# A helical minibinder against a YybH family protein

The target was a YybH family protein from an unclassified Thioalkalivibrio. Its site combined a loop, a neighbouring helical stretch and several strands, with nonpolar side chains in the middle and charged ones around the rim.

Target sequence, possibly a single domain of the protein: MATFPSPQSAEAAFYEAFQAGDPQGMREVWHDSDECVCIHPGGERLQGTDVILESWDDILPGMRGVVVHRTQVTAIPGDDLVLHVLRENLYVHGERRGVMLATNGYRQVGDSWRMVLHHASPDPEPAPEWPTGGMH

Starting binder, 78 residues: DFLERLRRLVSEFIRLLEIRKKLGEENFVLKFMIGYIYIQLMKLKRNSKNQSPEEKELFKKFRKAVEEAREDEKKKRQ

This is the structural model for those sequences.
Amino acid sequence: MATFPSPQSAEAAFYEAFQAGDPQGMREVWHDSDECVCIHPGGERLQGTDVILESWDDILPGMRGVVVHRTQVTAIPGDDLVLHVLRENLYVHGERRGVMLATNGYRQVGDSWRMVLHHASPDPEPAPEWPTGGMH
Amino acid sequence: DFLERLRRLVSEFIRLLEIRKKLGEENFVLKFMIGYIYIQLMKLKRNSKNQSPEEKELFKKFRKAVEEAREDEKKKRQ
């Protein structure tokens, strides 16, 4: 079982599993709890880790070849619960093909941070700005 | 219930396909949403037994919508 020492490392693992289409990586990042909630764009509200991971098993095969650039990350800090609000810029073959707004929640479970919330929806105002400027 | 969920998913699937037809095919978020609902509908179809007349009609609408979307994709490639 992988250990994520920070919310940032759990988030990186989530998007790595997403981009790789990796169901095992996705399973490792989610907390095993009935408190977990996932809402996919245009989708139903899913509650509980088993239902959530089943939905990722459905989604992940279609994600191979998609690269996610995270921008405009806002961290809302807390002791054992942290929220990140961010934009997911989805690239296919080097071109941005979509933007989603996401709220991700991470809870500290022992020595590891694990995902307890993923809520994504289409971005109604896709920014025209290219993310290369964010390297500063 | 199964029938209410089937009605809602078929309706949403058709609605999203109409939006895609109007916007073109380059919206990945829309593609994602359509694909996910398609998978959920295929699961409902596999698990369906002794379909009522309404269930049969809803699955027919789903099948027709899929066939039309595939034809639209072929035309747009050339």

Nothing here was measured in an experiment; all structures and binding effects were computed predictions.

The starting binder lay with its second helix across the site. Its Phe28, Val29, Phe32 and Met33 covered a largely nonpolar surface that included target Pro41, Ile59, Met63, Leu90, Met100 and Pro122. Further along, binder Tyr36 met target His40, while Ile39, Gln40 and Lys43 gathered around target Asp58. From the first helix, Arg5 and Arg8 formed salt bridges with target Glu44. Each variant added one binder replacement to the best design so far and was compared with that design.

## The second and third helices

K43R was predicted to weaken binding and was dropped. Lys43, on the binder's second helix, had formed salt bridges with target Glu54 and Asp58. Arginine kept the positive charge, but the variant could not be placed on the target with confidence. Its broader, flat tip may have suited this acidic pair less well.

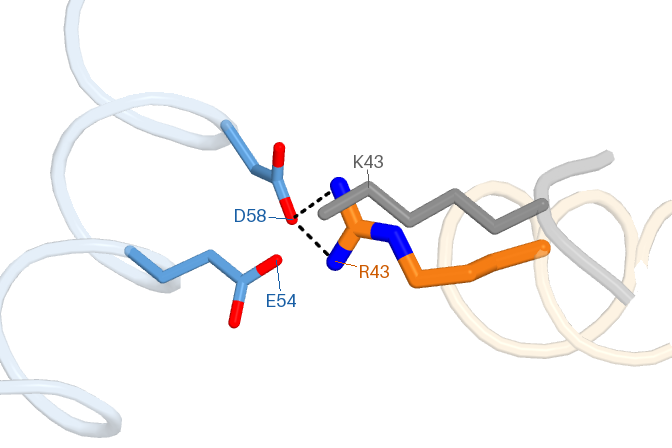
K43R beside target Glu54 and Asp58, with the old side chain gray, the new one orange and target residues blue. In every panel, a dashed line is a polar contact in that particular model; the text follows the consensus of the predictions, so the two can differ.

E68K left predicted binding essentially unchanged. Neither glutamate nor lysine at this third-helix position made lasting contact with the target, which probably explained why reversing the charge mattered so little. Glu68 stayed.

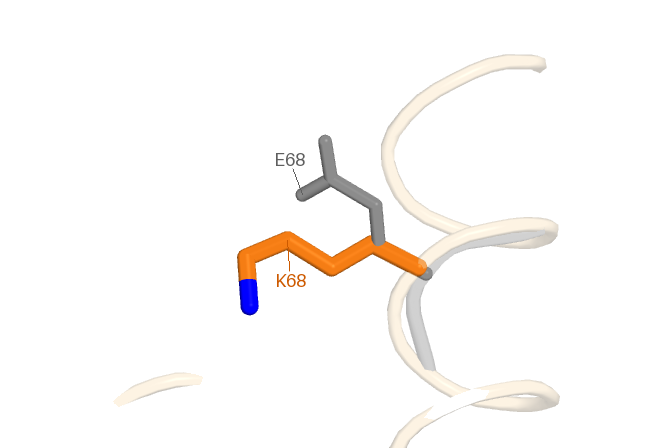
E68K, with the old binder laid onto the new pose and no target residue near enough to draw.

With F32R, binding was predicted to weaken sharply. Binder Phe32 had rested against target Pro41, Ile59, Met63 and Met100, whereas the arginine variant had no reliable docked position. Burying a charge among these nonpolar side chains was probably costly, and the replacement was discarded.

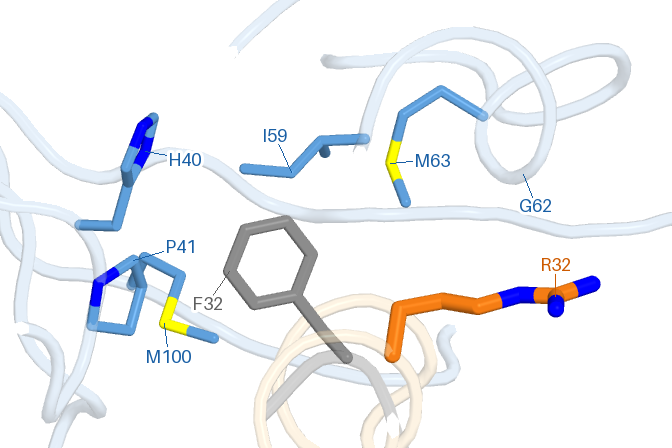
F32R among target His40, Pro41, Ile59, Gly62, Met63 and Met100.

I39R was also predicted to weaken binding, and Ile39 was retained. The isoleucine had leaned on target Asp58. An arginine beside an aspartate might have been expected to form a salt bridge, but the model of this complex was too uncertain to show one. The spot may have been better suited to uncharged packing.

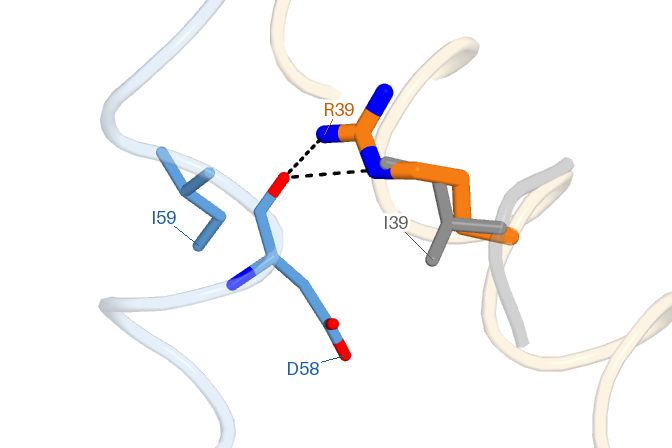
I39R near target Asp58 and Ile59.

G35R was predicted to strengthen binding greatly, and this variant became the best design so far. Binder Gly35, lacking a side chain, had made no steady contact. Arginine reached across and hydrogen-bonded to the backbone of target Asp58 and Ile59. Its tip can donate hydrogen bonds to several carbonyl oxygens at once, which plausibly explained the gain. Replacing glycine may also have steadied the binder's helix.

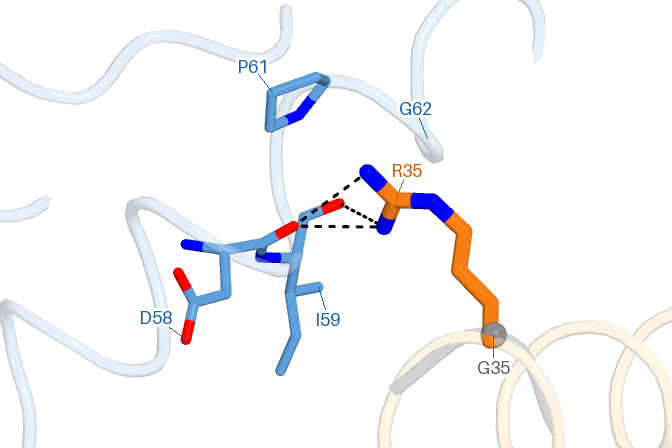
G35R with target Asp58, Ile59, Pro61 and Gly62.

## The flanks near target Arg97, Gly42 and Glu44

E26Y weakened predicted binding and was not kept. Glu26, in the binder loop before the second helix, had only grazed target Arg97, while tyrosine packed against it. The closer contact did not account for the result, although removing a negative charge near that arginine may have cost more than the ring supplied.

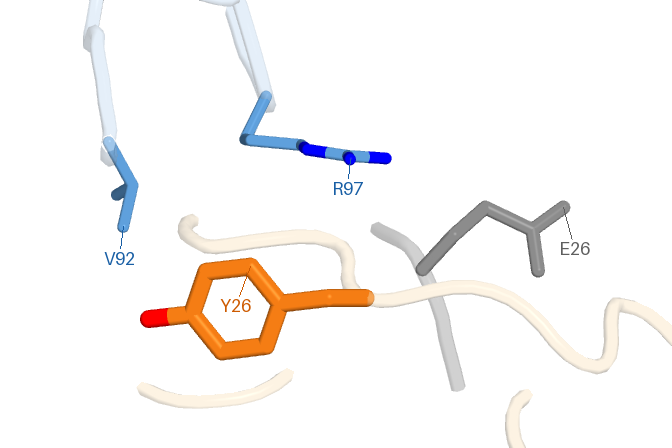
E26Y near target Val92 and Arg97.

For I37H, the prediction was stronger binding, and His37 joined Arg35 in the best design so far. Both side chains merely brushed target Gly42. Elsewhere, binder Phe28 and Phe32 gained contact with target Phe18, and binder Lys31 with target Met63. Binder Met33 lost its packing on Gly42, and Gln40 its hydrogen bond to Asp58. The benefit may have come from a small reseating of the helix.

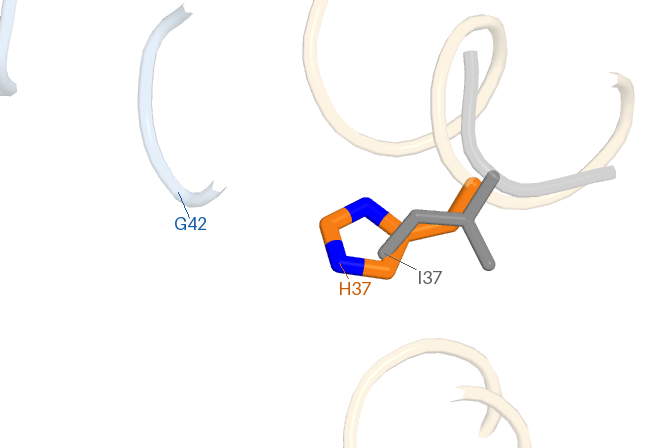
I37H beside target Gly42.

R8K made no appreciable difference to predicted binding. Arg8, on the binder's first helix, had packed and formed a salt bridge with target Glu44. Lysine held neither contact, though binder His37 settled against target Gly42. The salt bridge therefore seemed dispensable, perhaps because water competes well for charges at a rim. Arg8 was left in place.

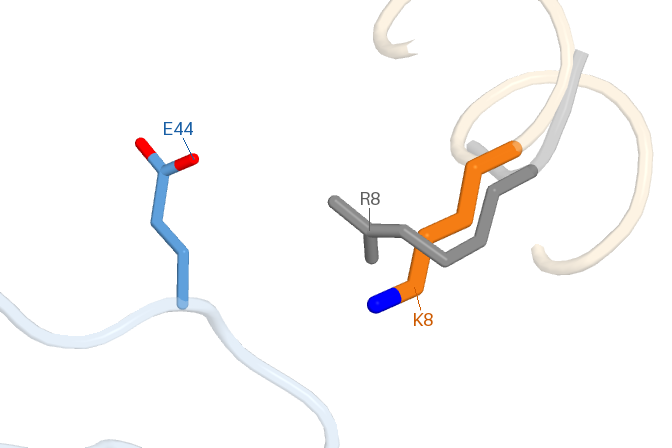
R8K near target Glu44.

## The second helix from positions 28 to 39

A large loss of binding was predicted for F28K, which was discarded. Binder Phe28 had packed against target Phe18, Met63, Val66, Leu90 and Arg97. Lysine kept the backbone-to-backbone hydrogen bond with Arg97, but its side chain met only that residue and Val92. The binder shifted, and its Arg35 lost the bond to the target's Ile59 backbone. The ring had apparently anchored this end of the helix in a way a slender, charged chain could not.

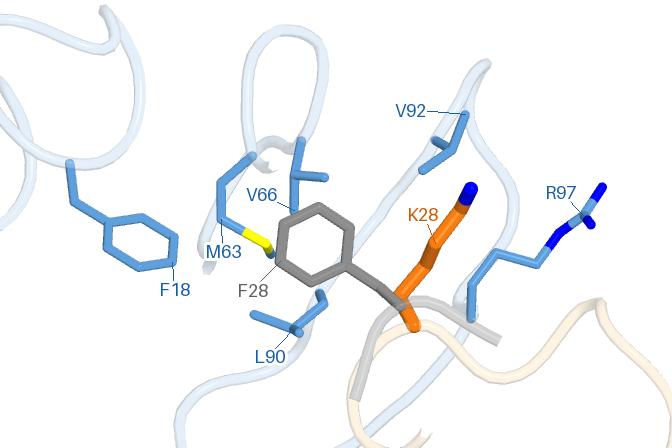
F28K among target Phe18, Met63, Val66, Leu90, Val92 and Arg97.

K31L was predicted to bind about as well as the best design so far, and Lys31 remained. The lysine had lain against target Met63, a contact leucine did not maintain. Binder Phe28 and Phe32 lost touch with target Phe18, while Gln40 regained its bond to target Asp58. These contacts seemed able to come and go with little net effect.

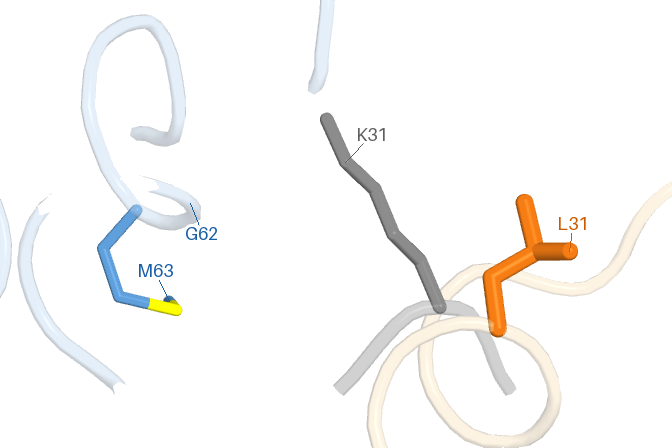
K31L beside target Gly62 and Met63.

Predicted binding was similarly unmoved by I39M, so Ile39 stayed. The binder's isoleucine now packed on target Asp58 and Ile59, and methionine on Asp58 alone. Taken with the arginine variant, this suggested that the position tolerated different nonpolar shapes more readily than a positive charge.

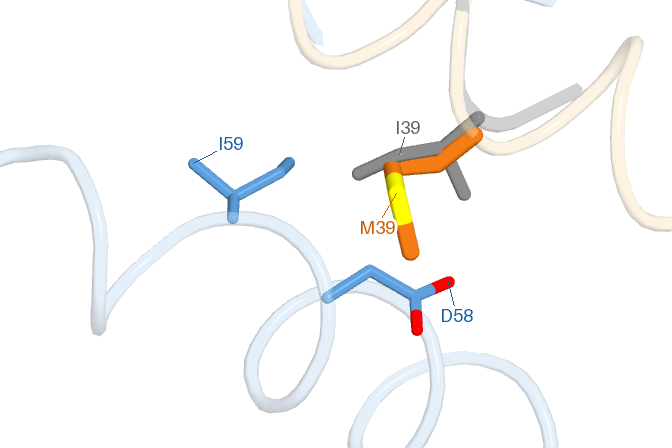
I39M with target Asp58 and Ile59.

R35K was predicted to weaken binding, and the arginine was retained. Binder Arg35 had bonded to the backbone of target Asp58 and Ile59 while lying along Ile59, Gly62 and Met63. Lysine made no persistent contact, and the binder's packing on target Phe18 also disappeared. Charge alone was evidently insufficient; arginine's reach and spread of hydrogen-bond donors were the likelier assets.

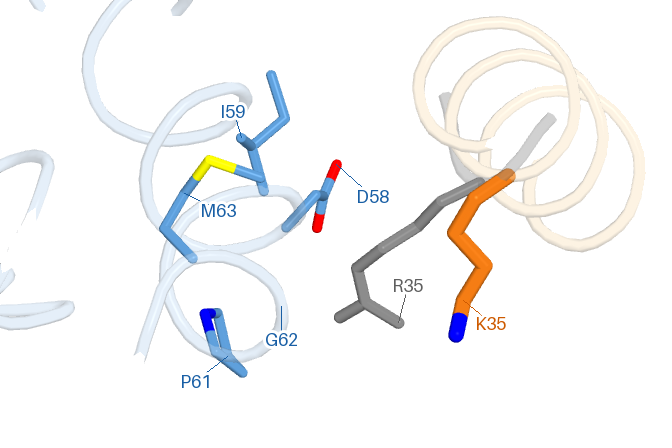
R35K with target Asp58, Ile59, Pro61, Gly62 and Met63.

L30S lowered predicted binding strength and was set aside. Neither leucine nor serine at this binder position engaged the target steadily, so the interface contacts offered no explanation. Serine favors helices less than leucine does, and the effect may have arisen within the binder.

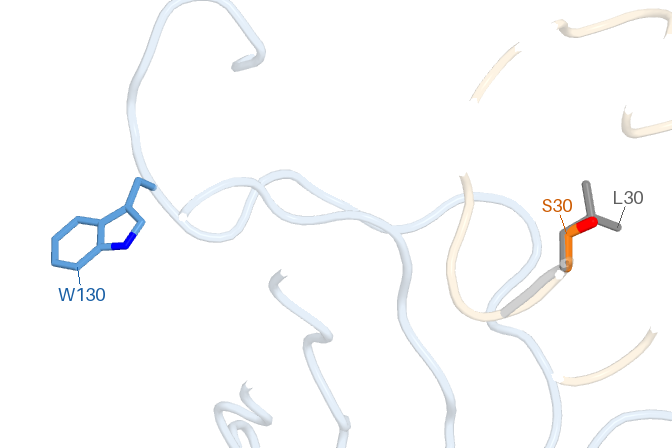
L30S near target Trp130.

The prediction for H37E was weaker binding, leaving His37 in place. Glutamate, like histidine, only skimmed target Gly42, and the contacts did not reveal the cause. One possibility was that a negative charge was unwelcome near a target loop that also carried Glu44.

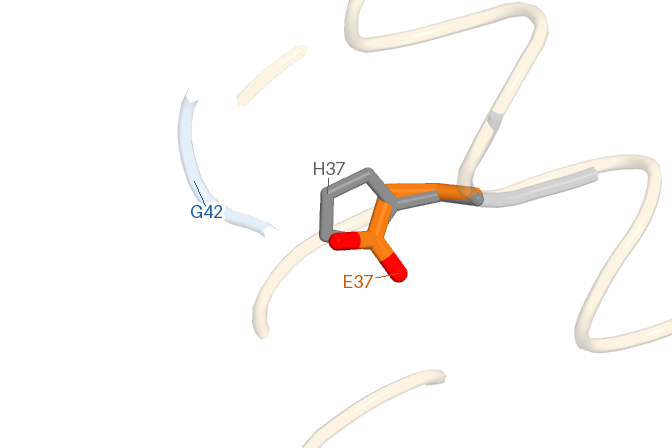
H37E beside target Gly42.

M33Q was predicted to weaken binding substantially and was not adopted. Binder Met33 had packed against target Pro41 and Pro122. Glutamine still touched Pro41 and added a hydrogen bond to its backbone, but lost Pro122, while binder Phe28 and Phe32 parted from target Phe18. The new bond apparently could not repay the cost of putting a polar amide between two nonpolar proline rings.

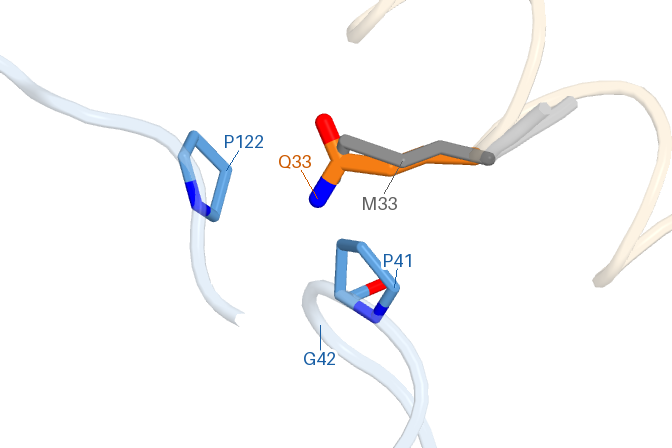
M33Q with target Pro41, Gly42 and Pro122.

With L30F, predicted binding weakened, so Leu30 was kept. Phenylalanine made no steady target contact either. Binder Phe28 lost its packing on target Phe18, Lys31 on Met63 and Phe32 on Trp56. Since both a small polar residue and a large aromatic one fared worse, leucine may have helped indirectly by supporting the shape or seating of the helix.

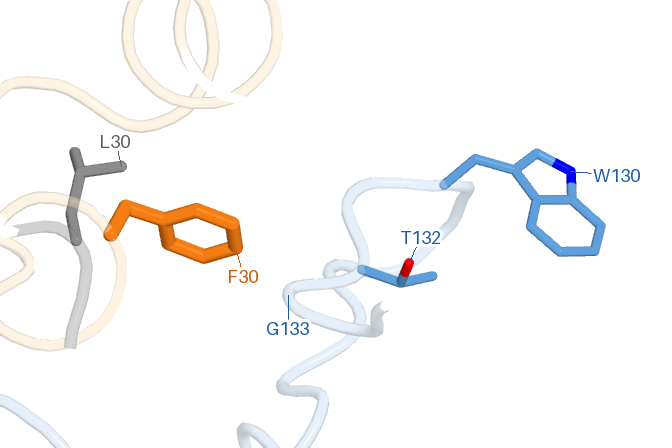
L30F near target Trp130, Thr132 and Gly133.

## The pocket around binder position 32

F32M was predicted to weaken binding and was passed over. In the best design so far, binder Phe32 touched target Phe18, His40, Pro41, Trp56, Ile59, Met63 and Met100. Methionine lost His40, Trp56 and Ile59, and new contacts elsewhere, including a hydrogen bond from binder Tyr36 to target Glu44, did not compensate. A flexible nonpolar chain probably filled the pocket less fully than a ring.

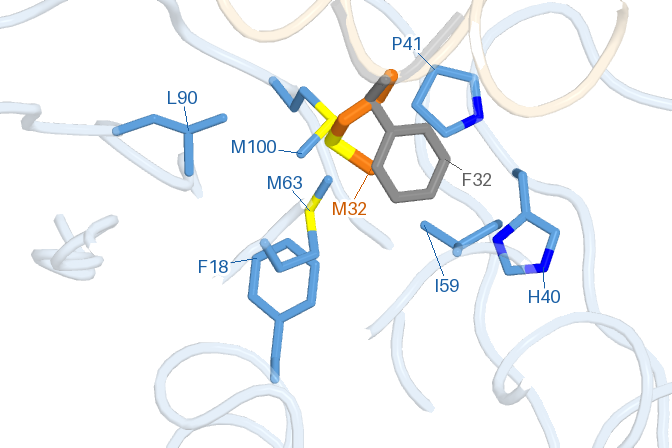
F32M among target Phe18, His40, Pro41, Ile59, Met63, Leu90 and Met100.

F32Y strengthened predicted binding and was carried forward with Arg35 and His37. Tyrosine preserved the phenylalanine's packing, apart from target Trp56, and added a hydrogen bond to target His40. A few neighbouring contacts lapsed, including that of binder Tyr36 with target Ile59. The likely advantage was a ring that still filled the pocket while offering a hydroxyl to a polar partner in its wall.

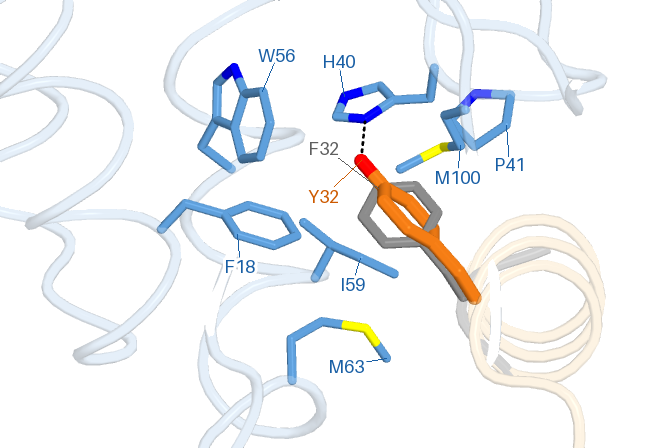
F32Y among target Phe18, His40, Pro41, Trp56, Ile59, Met63 and Met100.

Y32W produced no clear change in predicted binding, and Tyr32 was retained. Tryptophan gave up target His40, including the hydrogen bond, and Met100, but reached Trp56 and Leu60. Binder Tyr36 also gained a bond to the backbone of target Glu44. The larger ring's new contacts seemed roughly to balance what was lost.

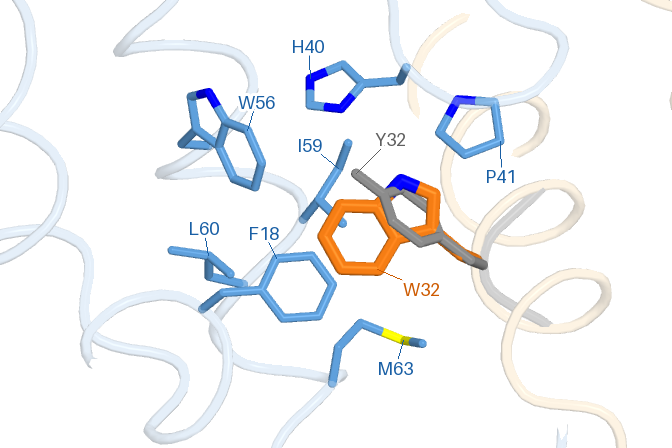
Y32W among target Phe18, His40, Pro41, Trp56, Ile59, Leu60 and Met63.

## The interface as a whole

The best design overall carried G35R, I37H and F32Y. It was predicted to bind far more strongly than the starting binder, and its interface was modelled with confidence.

Final binder: DFLERLRRLVSEFIRLLEIRKKLGEENFVLKYMIRYHYIQLMKLKRNSKNQSPEEKELFKKFRKAVEEAREDEKKKRQ

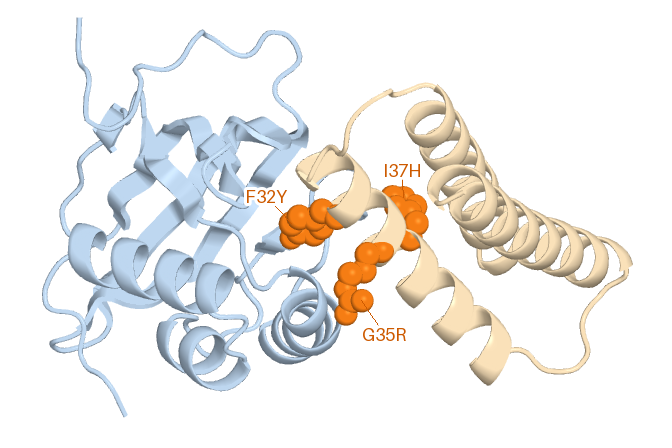
The final complex, with the target pale blue, the binder pale orange and side chains that differ from the start as orange spheres.

The predictions favored a helix with large, uncharged side chains at binder positions 28, 32 and 33. Phenylalanine at 28 covered target Met63, Val66 and Leu90, and methionine at 33 spanned target Pro41 and Pro122. Position 32 did best with an aromatic ring, either tyrosine bonding to target His40 or the bulkier tryptophan.

Around this core, the predictions favored arginine at binder position 35, reaching the target backbone at Asp58, and lysine at 43, pairing with target Glu54 and Asp58. Histidine was preferred at 37, where it bonded to the target's Gly42 backbone in the final model. Isoleucine or methionine served at 39, while glutamate at 26 and leucine at 30 were worth keeping despite little direct contact.

The changes to avoid, by these predictions, were a positive charge at binder positions 28, 32 or 39, a polar amide at 33 and an acid at 37. Exchanging arginine and lysine at 35 or 43 was also disfavored, suggesting that this target needed the right side-chain shape as well as the right charge.